# Nanobody Against an Enterococcus Post-Transcriptional Regulator: Design Notebook

Target, post-transcriptional regulator from Enterococcus: MKWWEKWYYGKPLNEKLQEFHQQGYEQITKRELWEYCQWLWPKKKVTKKAEKRRLLRIVAVYDFFDYQQIQIRTHQEELSELEDFSDLF

Starting nanobody, numbered sequentially along the chain: EVQLVESGGGLVQAGGSLRLSCAASGSTFGEYSNRWYRQAPGKQRELVASINSLNNKFYVDSVKGRFTISRDNAENTLYLQMNSLKPEDTAVYYCWDLADFLRDIEYWGQGTQVTVSS

Computed backbone of the complex, before any changes:
Amino acid sequence: MKWWEKWYYGKPLNEKLQEFHQQGYEQITKRELWEYCQWLWPKKKVTKKAEKRRLLRIVAVYDFFDYQQIQIRTHQEELSELEDFSDLF
Amino acid sequence: EVQLVESGGGLVQAGGSLRLSCAASGSTFGEYSNRWYRQAPGKQRELVASINSLNNKFYVDSVKGRFTISRDNAENTLYLQMNSLKPEDTAVYYCWDLADFLRDIEYWGQGTQVTVSS
């Protein structure tokens, strides 16, 4: 996370993380939320920093969870492909 | 393609319970997430509960502790157990299936009426 990103997004990112924690999801980390934002902004074709900040403020936890299941599925597929190569030994 | 059919709605007295079922046909049911929505007369449709493939669950504050979402992948069925029902829970309840997360393809059921009398 670059220094200007910390300055510009740090407060709204912390506020959103606190919102998720108050909803009972204290396991969600700031790093995970930041990674979700970096995925979401291109998907929504948002390029201006003010619009990126606006989108961050409306993120819902259940949309974050849908994102996380995709990340875990992709990781499981990568591990399965590595296991296929293990037979070479 | 997914077809969703809700059942289990009806008339119940306040404090009672109902179990909604959503039977799905199709190959993609439960691959990503499933939700229950409801729409009361004169109001906008609202999220009630959500469950994803990792069993992460979300409930709107007005139903927390009273409603339980669950899914049986072997039966391709989504459930909503509704306990301690209140008149304000009166609505048409809709089943929802996310078929393709990346393309935002989703399916809706036709709805089932739940009426809670005081």
């Amino acid at each position: 996370m670059k220094w200007w990103e910390k300055w510009y997004y740090g407060k709204p990112l912390n506020e959103k993380l606190q919102e998720f924690h108050q909803q009972g999801y204290e396991q969600i980390t700031k790093r995970e939320l930041w990674e979700y934002c970096q995925w979401l902004w291109p998907k929504k074709k948002v390029t201006k920093k003010a619009e990126k900040r606006r989108l961050l403020r409306i993120v819902a936890v259940y949309d974050f969870f849908d994102y996380q299941q995709i990340q875990i599925r992709t990781h499981q597929e990568e591990l399965s492909e590595l296991e296929d190569f293990s037979d070479l030994f | 393609e997914v077809q969703l059919v809700e059942s289990g709605g009806g008339l119940v007295q306040a404090g009672g319970s109902l179990r909604l079922s959503c039977a799905a046909s199709g190959s993609t049911f439960g691959e990503y997430s499933n939700r229950w929505y409801r729409q009361a007369p004169g109001k906008q449709r609202e999220l009630v509960a959500s469950i994803n493939s990792l069993n992460n669950k979300f409930y709107v504050d007005s139903v927390k502790g009273r409603f339980t979402i669950s899914r049986d992948n072997a039966e391709n069925t989504l459930y909503l157990q509704m306990n301690s029902l209140k008149p304000e829970d009166t609505a048409v309840y809709y089943c929802w299936d996310l078929a393709d997360f990346l393309r935002d393809i989703e399916y809706w059921g036709q709805g089932t009426q739940v009426t809670v009398s005081s």

All structures here were computed, and each shift in binding was predicted, not measured.

## CDR1 and CDR2 around Tyr62 and Phe65

The first round combined arginine 35 to asparagine with leucine 98 to isoleucine. In CDR1, the binder's Arg35 packed on target Tyr62 and formed salt bridges with target Asp63 and Asp66. Leu98, in CDR3, made only marginal contact with Asp66. The pair was predicted to diminish binding, so the starting design remained the best so far. The new side chains could not be placed reliably. Asparagine carries no charge, so loss of the salt bridges is a likely contributor, but the two mutations were not separated.

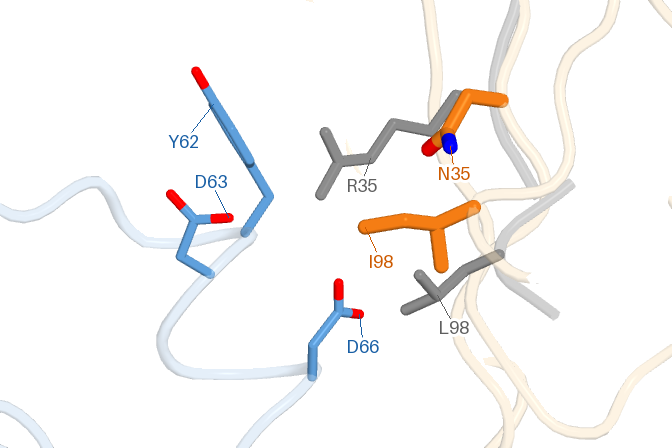
Arginine 35 to asparagine and leucine 98 to isoleucine, laid onto the earlier design's pose, with old side chains in gray, new ones in orange and target Tyr62, Asp63 and Asp66 in blue. Throughout, dashed lines are the polar contacts of just the one model drawn; the discussion ignores those that don't recur across predictions.

The next round joined asparagine 56 to methionine with leucine 98 to tyrosine. Asn56, in CDR2, packed on target Phe65, while Leu98 still had little more than a glancing contact with Asp66. Predicted affinity was lower, and neither mutation was kept. With no dependable placement for either new residue, the contacts do not explain the drop.

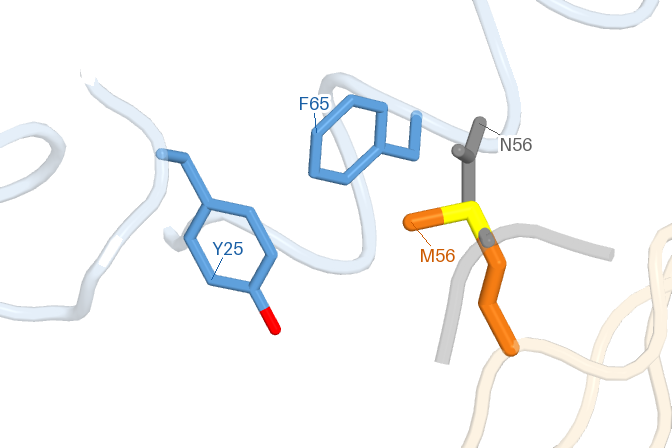
Asparagine 56 to methionine, shown with target Tyr25 and Phe65.

Phenylalanine 58 to tryptophan was then tried alone. Phe58, in CDR2, packed on target Tyr25, Val61 and Tyr62. This mutation was predicted to boost binding and became part of the best design so far. Trp58 kept Val61 and Tyr62 but no longer packed on Tyr25. Its larger aromatic surface may have made up for that loss.

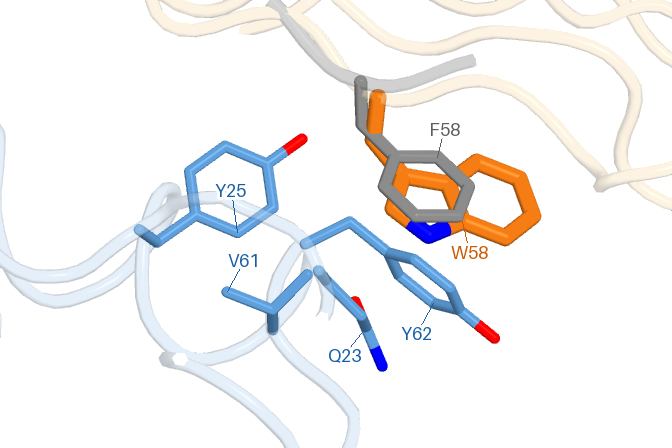
Phenylalanine 58 to tryptophan, shown with target Gln23, Tyr25, Val61 and Tyr62.

Another round paired tyrosine 32 to phenylalanine with asparagine 52 to leucine. Tyr32, in CDR1, packed on target Gln69, Ile70 and Arg73. Asn52, in CDR2, packed on Gln69, and its side chain hydrogen-bonded to the backbone of Phe65. Predicted affinity was far lower, and the tryptophan 58 design stayed in place. The new contacts were unresolved. Leucine's side chain cannot form a hydrogen bond, which may have cost something in this setting, but the pair cannot be divided.

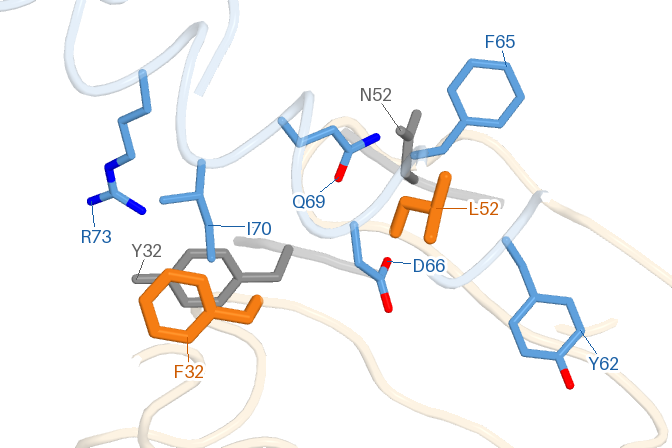
Tyrosine 32 to phenylalanine and asparagine 52 to leucine, shown with target Tyr62, Phe65, Asp66, Gln69, Ile70 and Arg73.

## CDR3 between Trp39 and Ile70

Tyrosine 32 to phenylalanine returned, now with leucine 54 to proline and phenylalanine 101 to leucine. Tyr32 packed on Gln69, Ile70 and Arg73; Leu54, in CDR2, on Gln69 and Ile72; and Phe101, in CDR3, on Trp39, Asp66, Tyr67 and Ile70. Together the mutations were predicted to boost binding, and all were carried forward.

Phe32 now packed on Asp66, Gln69 and Ile70. Leu101 packed on Trp39, Asp66 and Ile70, and its backbone hydrogen-bonded to Lys43. Pro54 had no lasting target contact. Elsewhere, Ser33 gained a backbone hydrogen bond to Asp66, Ser50 packed on Tyr62 and Asn52 on Phe65. In exchange, Glu31 lost its backbone bond to Arg73, Ser33 its side-chain bond to Gln69, and Asn52 its bond to the Phe65 backbone. Leucine is smaller than phenylalanine yet still hydrophobic, which may suit the space near Trp39 and Ile70, but the gain belongs to the group.

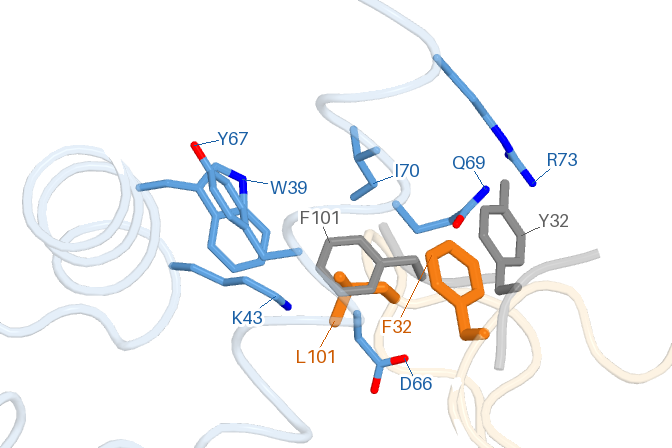
Phenylalanine 101 to leucine and tyrosine 32 to phenylalanine, shown with target Trp39, Lys43, Asp66, Tyr67, Gln69, Ile70 and Arg73.

The following round brought arginine 35 to isoleucine, serine 50 to tryptophan and leucine 102 to phenylalanine. Arg35 held Tyr62, Asp63 and Asp66 as before; Ser50, in CDR2, packed on Tyr62; Leu102, in CDR3, packed on Ile70. The combination was predicted to diminish binding severely and was dropped. Its contacts could not be assigned with confidence. Isoleucine cannot form salt bridges, a probable part of the loss.

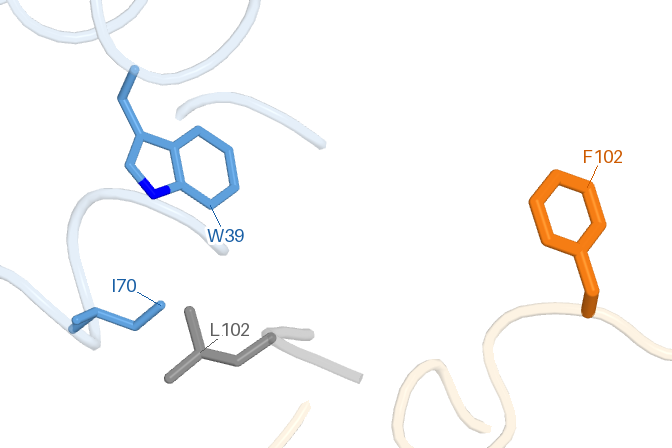
Leucine 102 to phenylalanine, laid onto the earlier design's pose, with target Trp39 and Ile70.

Next came proline 54 to isoleucine, tryptophan 58 to tyrosine and leucine 101 to phenylalanine. Pro54 had no steady contact to lose, Trp58 packed on Tyr62, and Leu101 held Trp39, Asp66, Ile70 and, through its backbone, Lys43. Predicted affinity was far lower, leaving the best design so far as it was. The modelled placement was too uncertain to read. Phenylalanine had already occupied position 101 in the starting design, so nothing here singles out a culprit.

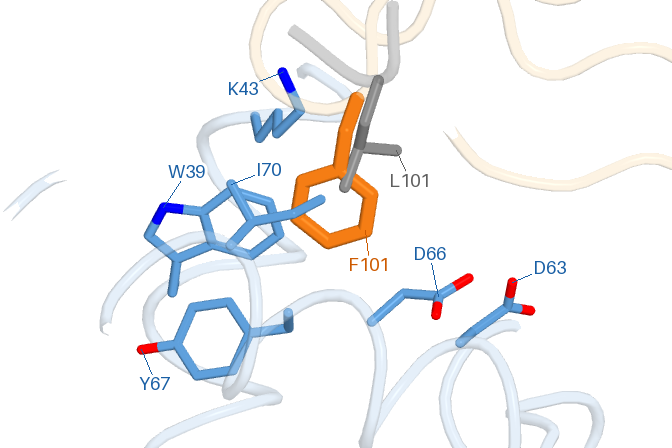
Leucine 101 to phenylalanine, shown with target Trp39, Lys43, Asp63, Asp66, Tyr67 and Ile70.

One round changed phenylalanine 32 to aspartate and serine 50 to isoleucine. Phe32 packed on Asp66, Gln69 and Ile70, and Ser50 on Tyr62. Binding was predicted to fall sharply, and both mutations were set aside. Although no firm pose emerged, aspartate would place negative charge near the target's own Asp66, so repulsion is a plausible cause.

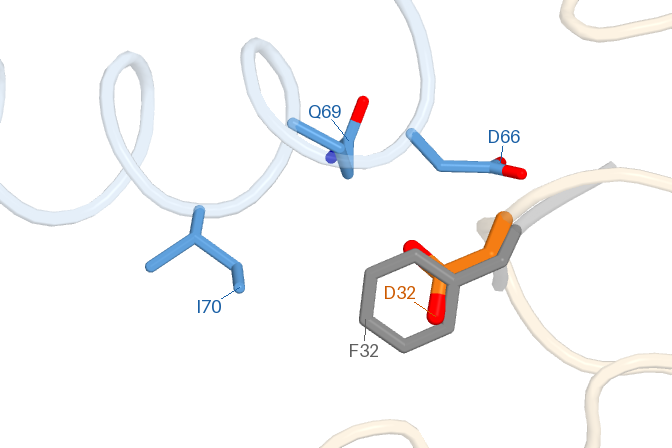
Phenylalanine 32 to aspartate, laid onto the earlier design's pose, with target Asp66, Gln69 and Ile70.

## CDR2 across Val61, Phe65 and Gln69

Asparagine 52 to leucine came back, paired with tryptophan 58 to phenylalanine. Asn52 packed on Phe65 and its side chain hydrogen-bonded to Asp66; Trp58 packed on Tyr62. Predicted affinity was higher, and both mutations entered the best design so far. Leu52 packed on Phe65 and Gln69, Phe58 on Val61 and Tyr62, and Leu101 added Tyr67. Leucine's hydrophobic side chain may suit Phe65 well enough to offset the lost hydrogen bond, though Phe58 arrived with it.

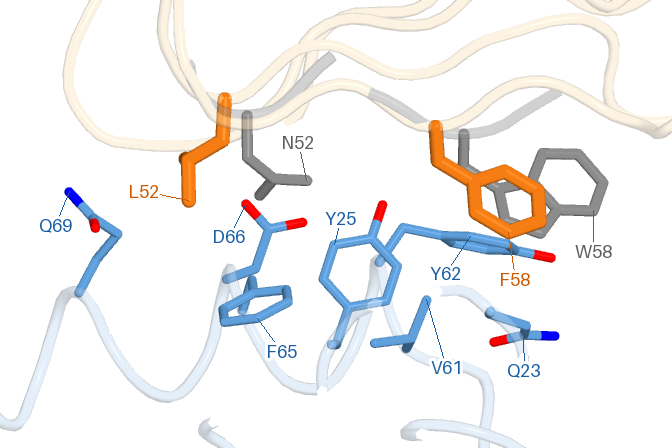
Tryptophan 58 to phenylalanine and asparagine 52 to leucine, shown with target Gln23, Tyr25, Val61, Tyr62, Phe65, Asp66 and Gln69.

## The charged partners Arg73 and Lys43

Glutamate 31 to glutamine, leucine 101 to tyrosine and aspartate 104 to glycine were combined. Glu31, in CDR1, made a salt bridge with target Arg73 and a backbone hydrogen bond to Gln69. Leu101 packed on Trp39, Asp66, Tyr67 and Ile70, with its backbone bonded to Lys43. Asp104, in CDR3, formed a salt bridge with Lys43. The set was predicted to diminish binding drastically and went no further.

Gln31 kept only faint contact with Gln69 and Arg73, and Gly104 had no stable partner. Tyr101 packed on Ile70 and Arg73 and hydrogen-bonded to Glu77. Phe32 lost Asp66, and Leu102 lost Ile70. Glutamine and glycine have uncharged side chains, so both salt bridges disappeared, probably at a cost.

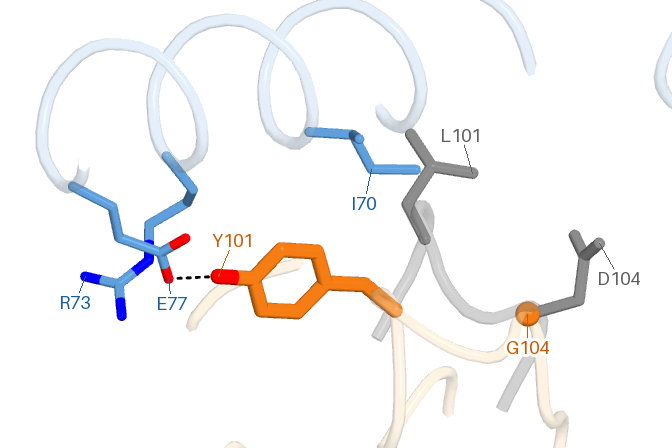
Leucine 101 to tyrosine and aspartate 104 to glycine, with the old binder laid onto the new pose and target Ile70, Arg73 and Glu77 drawn.

## CDR1 facing Asp63 and Asp66

Serine 33 to arginine, arginine 35 to valine and leucine 52 to glutamate were introduced together. Ser33, in CDR1, hydrogen-bonded to Asp66 through both backbone and side chain; Arg35 held Tyr62 and the two aspartates; Leu52 packed on Phe65 and Gln69. Predicted affinity was far lower, so the best design so far was unchanged. The replacements had no reliable placement, but valine at 35 cannot answer the aspartates' charge, which probably contributed.

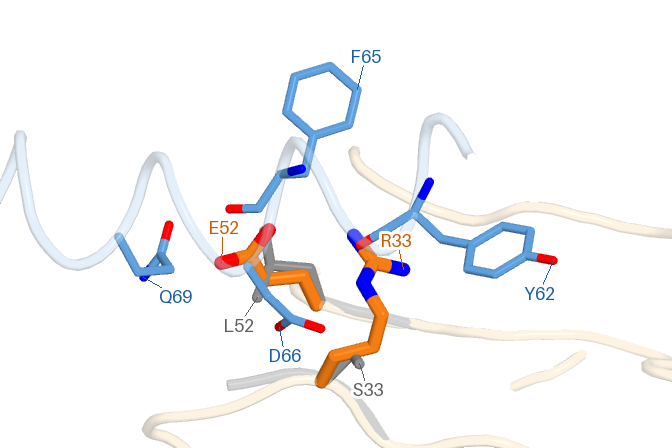
Leucine 52 to glutamate and serine 33 to arginine, laid onto the earlier design's pose, with target Tyr62, Phe65, Asp66 and Gln69.

Serine 33 to alanine was then joined to leucine 102 to tyrosine. Ser33 bonded to Asp66 as before, and Leu102 packed on Ile70. This pair, too, was predicted to diminish binding greatly and was not retained. The model left the new contacts unsettled. Alanine lacks serine's hydroxyl, so losing the side-chain hydrogen bond may have mattered.

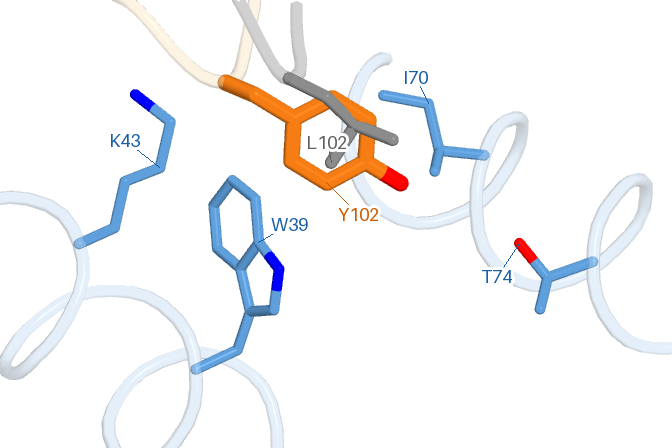
Leucine 102 to tyrosine, shown with target Trp39, Lys43, Ile70 and Thr74.

Arginine 35 to lysine was coupled with aspartate 104 to threonine. Arg35 packed on Tyr62 and bridged Asp63 and Asp66, while Asp104 bridged Lys43. Predicted affinity fell steeply, and neither mutation was adopted. No clear pose was available. Threonine's lack of charge would remove the Lys43 salt bridge, but lysine's share was still unknown.

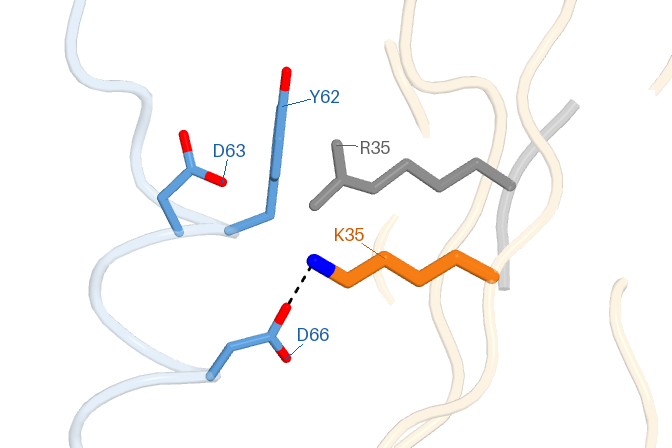
Arginine 35 to lysine, shown with target Tyr62, Asp63 and Asp66.

Glutamate 31 to serine, leucine 98 to glutamate and leucine 102 to threonine formed the next set. Glu31 bridged Arg73 and used its backbone to bond Gln69; Leu98 now packed on Asp66; Leu102 packed on Ile70. The set was predicted to diminish binding very strongly and was discarded. Its contacts remained unclear, though a glutamate near Asp66 would bring like charges together, a likely penalty.

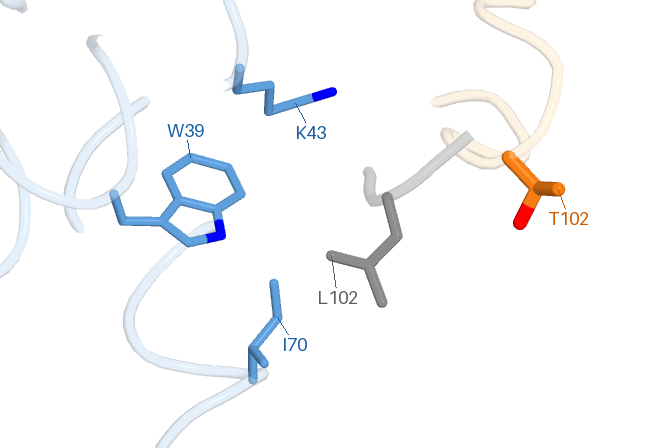
Leucine 102 to threonine, laid onto the earlier design's pose, with target Trp39, Lys43 and Ile70.

## Ile70, Tyr62 and the neighboring contacts

Asparagine 56 to valine was paired with leucine 102 to tryptophan. Asn56 packed on Phe65, and Leu102 on Ile70. Predicted affinity was much lower, and the earlier residues stayed. Val56 lost its steady contact, whereas Trp102 still packed on Ile70. Glu31's backbone bond moved from Gln69 to Arg73, and Phe32 exchanged Asp66 and Gln69 for Arg73. Tryptophan's bulk may have disturbed this arrangement.

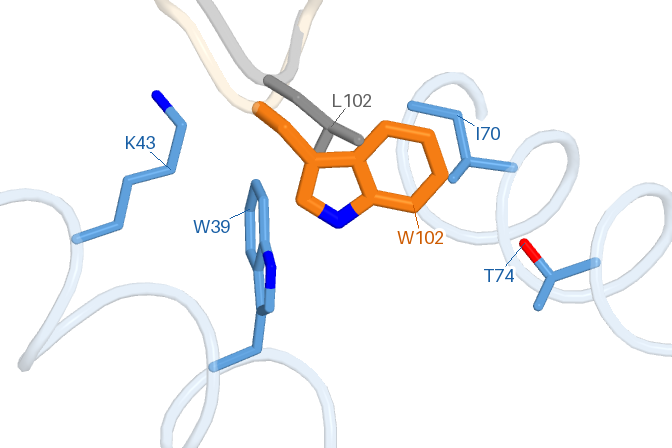
Leucine 102 to tryptophan, shown with target Trp39, Lys43, Ile70 and Thr74.

Leucine 52 to isoleucine and phenylalanine 58 to isoleucine followed. Leu52 packed on Phe65 and Gln69, and Phe58 on Val61 and Tyr62. Binding was predicted to weaken greatly, and the pair was rejected. Ile52 kept its contacts; Ile58 packed on Tyr62 and Phe65 but not Val61. Glu31's backbone bond to Gln69 disappeared, as did Phe32's packing on Asp66 and Gln69. Isoleucine lacks an aromatic ring, a possible weakness at 58.

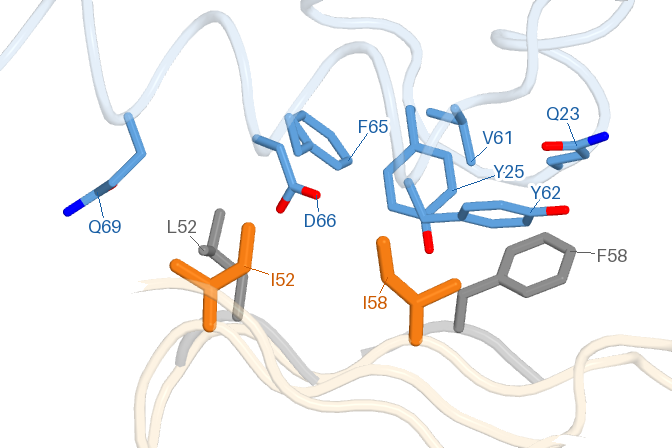
Phenylalanine 58 to isoleucine and leucine 52 to isoleucine, shown with target Gln23, Tyr25, Val61, Tyr62, Phe65, Asp66 and Gln69.

Leucine 102 to tryptophan was next tested alone, against Leu102's packing on Ile70. By itself it was predicted to diminish binding severely, so leucine stayed. Trp102 packed on Trp39 instead of Ile70, and the same Glu31 and Phe32 contacts vanished. The larger side chain probably fits this site poorly.

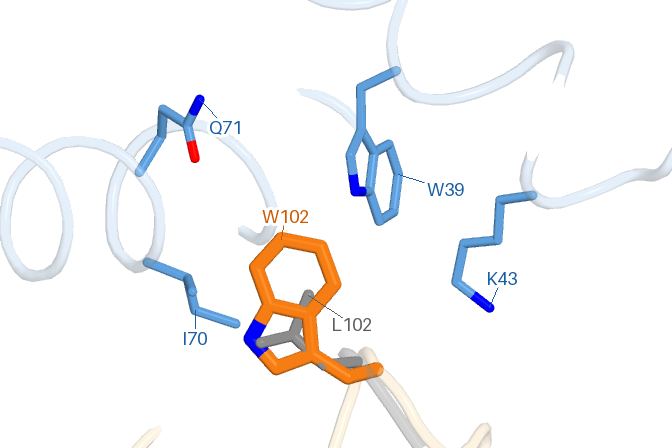
Leucine 102 to tryptophan, shown with target Trp39, Lys43, Ile70 and Gln71.

Arginine 35 to lysine also had a round alone, replacing the residue that packed on Tyr62 and bridged Asp63 and Asp66. Predicted affinity was again far lower, and arginine remained. The new pose was not dependable, but lysine keeps the positive charge, so charge alone appears insufficient here.

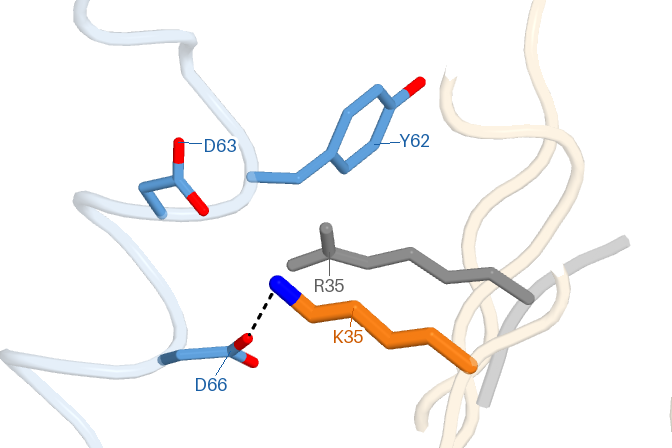
Arginine 35 to lysine, shown with target Tyr62, Asp63 and Asp66.

## The finished interface

The overall best design was the one that introduced Leu52 and restored Phe58. It also carried Phe32, Pro54 and Leu101, and its predicted affinity was far higher than the starting design's. Confidence in the modelled interface was moderate.

Final design: EVQLVESGGGLVQAGGSLRLSCAASGSTFGEFSNRWYRQAPGKQRELVASILSPNNKFYVDSVKGRFTISRDNAENTLYLQMNSLKPEDTAVYYCWDLADLLRDIEYWGQGTQVTVSS

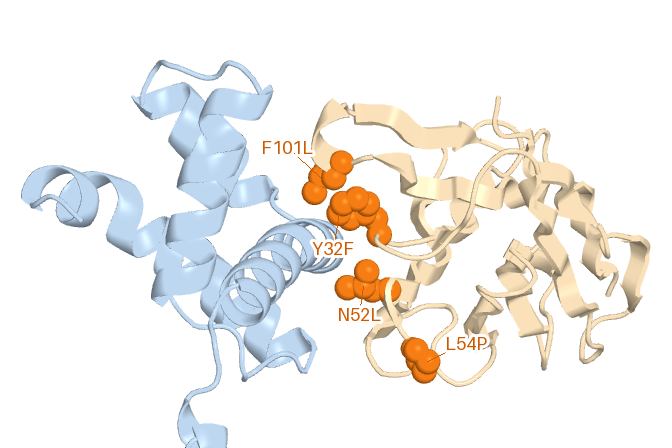
The whole final complex, with the target in pale blue, the binder in pale orange and the side chains that differ from the start as orange spheres.

## What this target wants from a binder

The predictions favor arginine at 35, where it meets Tyr62, Asp63 and Asp66. Lysine alone was costly, and every neutral replacement tried there came in a losing combination. They also favor leucine at 102 against Ile70: tryptophan alone did badly, and other replacements failed in company.

Elsewhere the evidence is less separable. An aromatic residue at 58 suits Val61 and Tyr62; tryptophan helped alone, and phenylalanine worked beside Leu52. Hydrophobic Leu52 suits Phe65 and Gln69 in the final setting, but it failed in an earlier one. Phe32 and Leu101 belong to a successful group, with Leu101 near Trp39, Tyr67 and Ile70.

Keeping Glu31 opposite Arg73, Asp104 opposite Lys43, and small, polar Ser33 beside Asp66 is the cautious choice, since changes there lost only in combinations. The same caution covers Ser50, Asn56 and Leu98. Added negative charge near Asp66 looks unwise, as does extra bulk at 102. Pro54 makes no steady contact, so its own value remains unknown.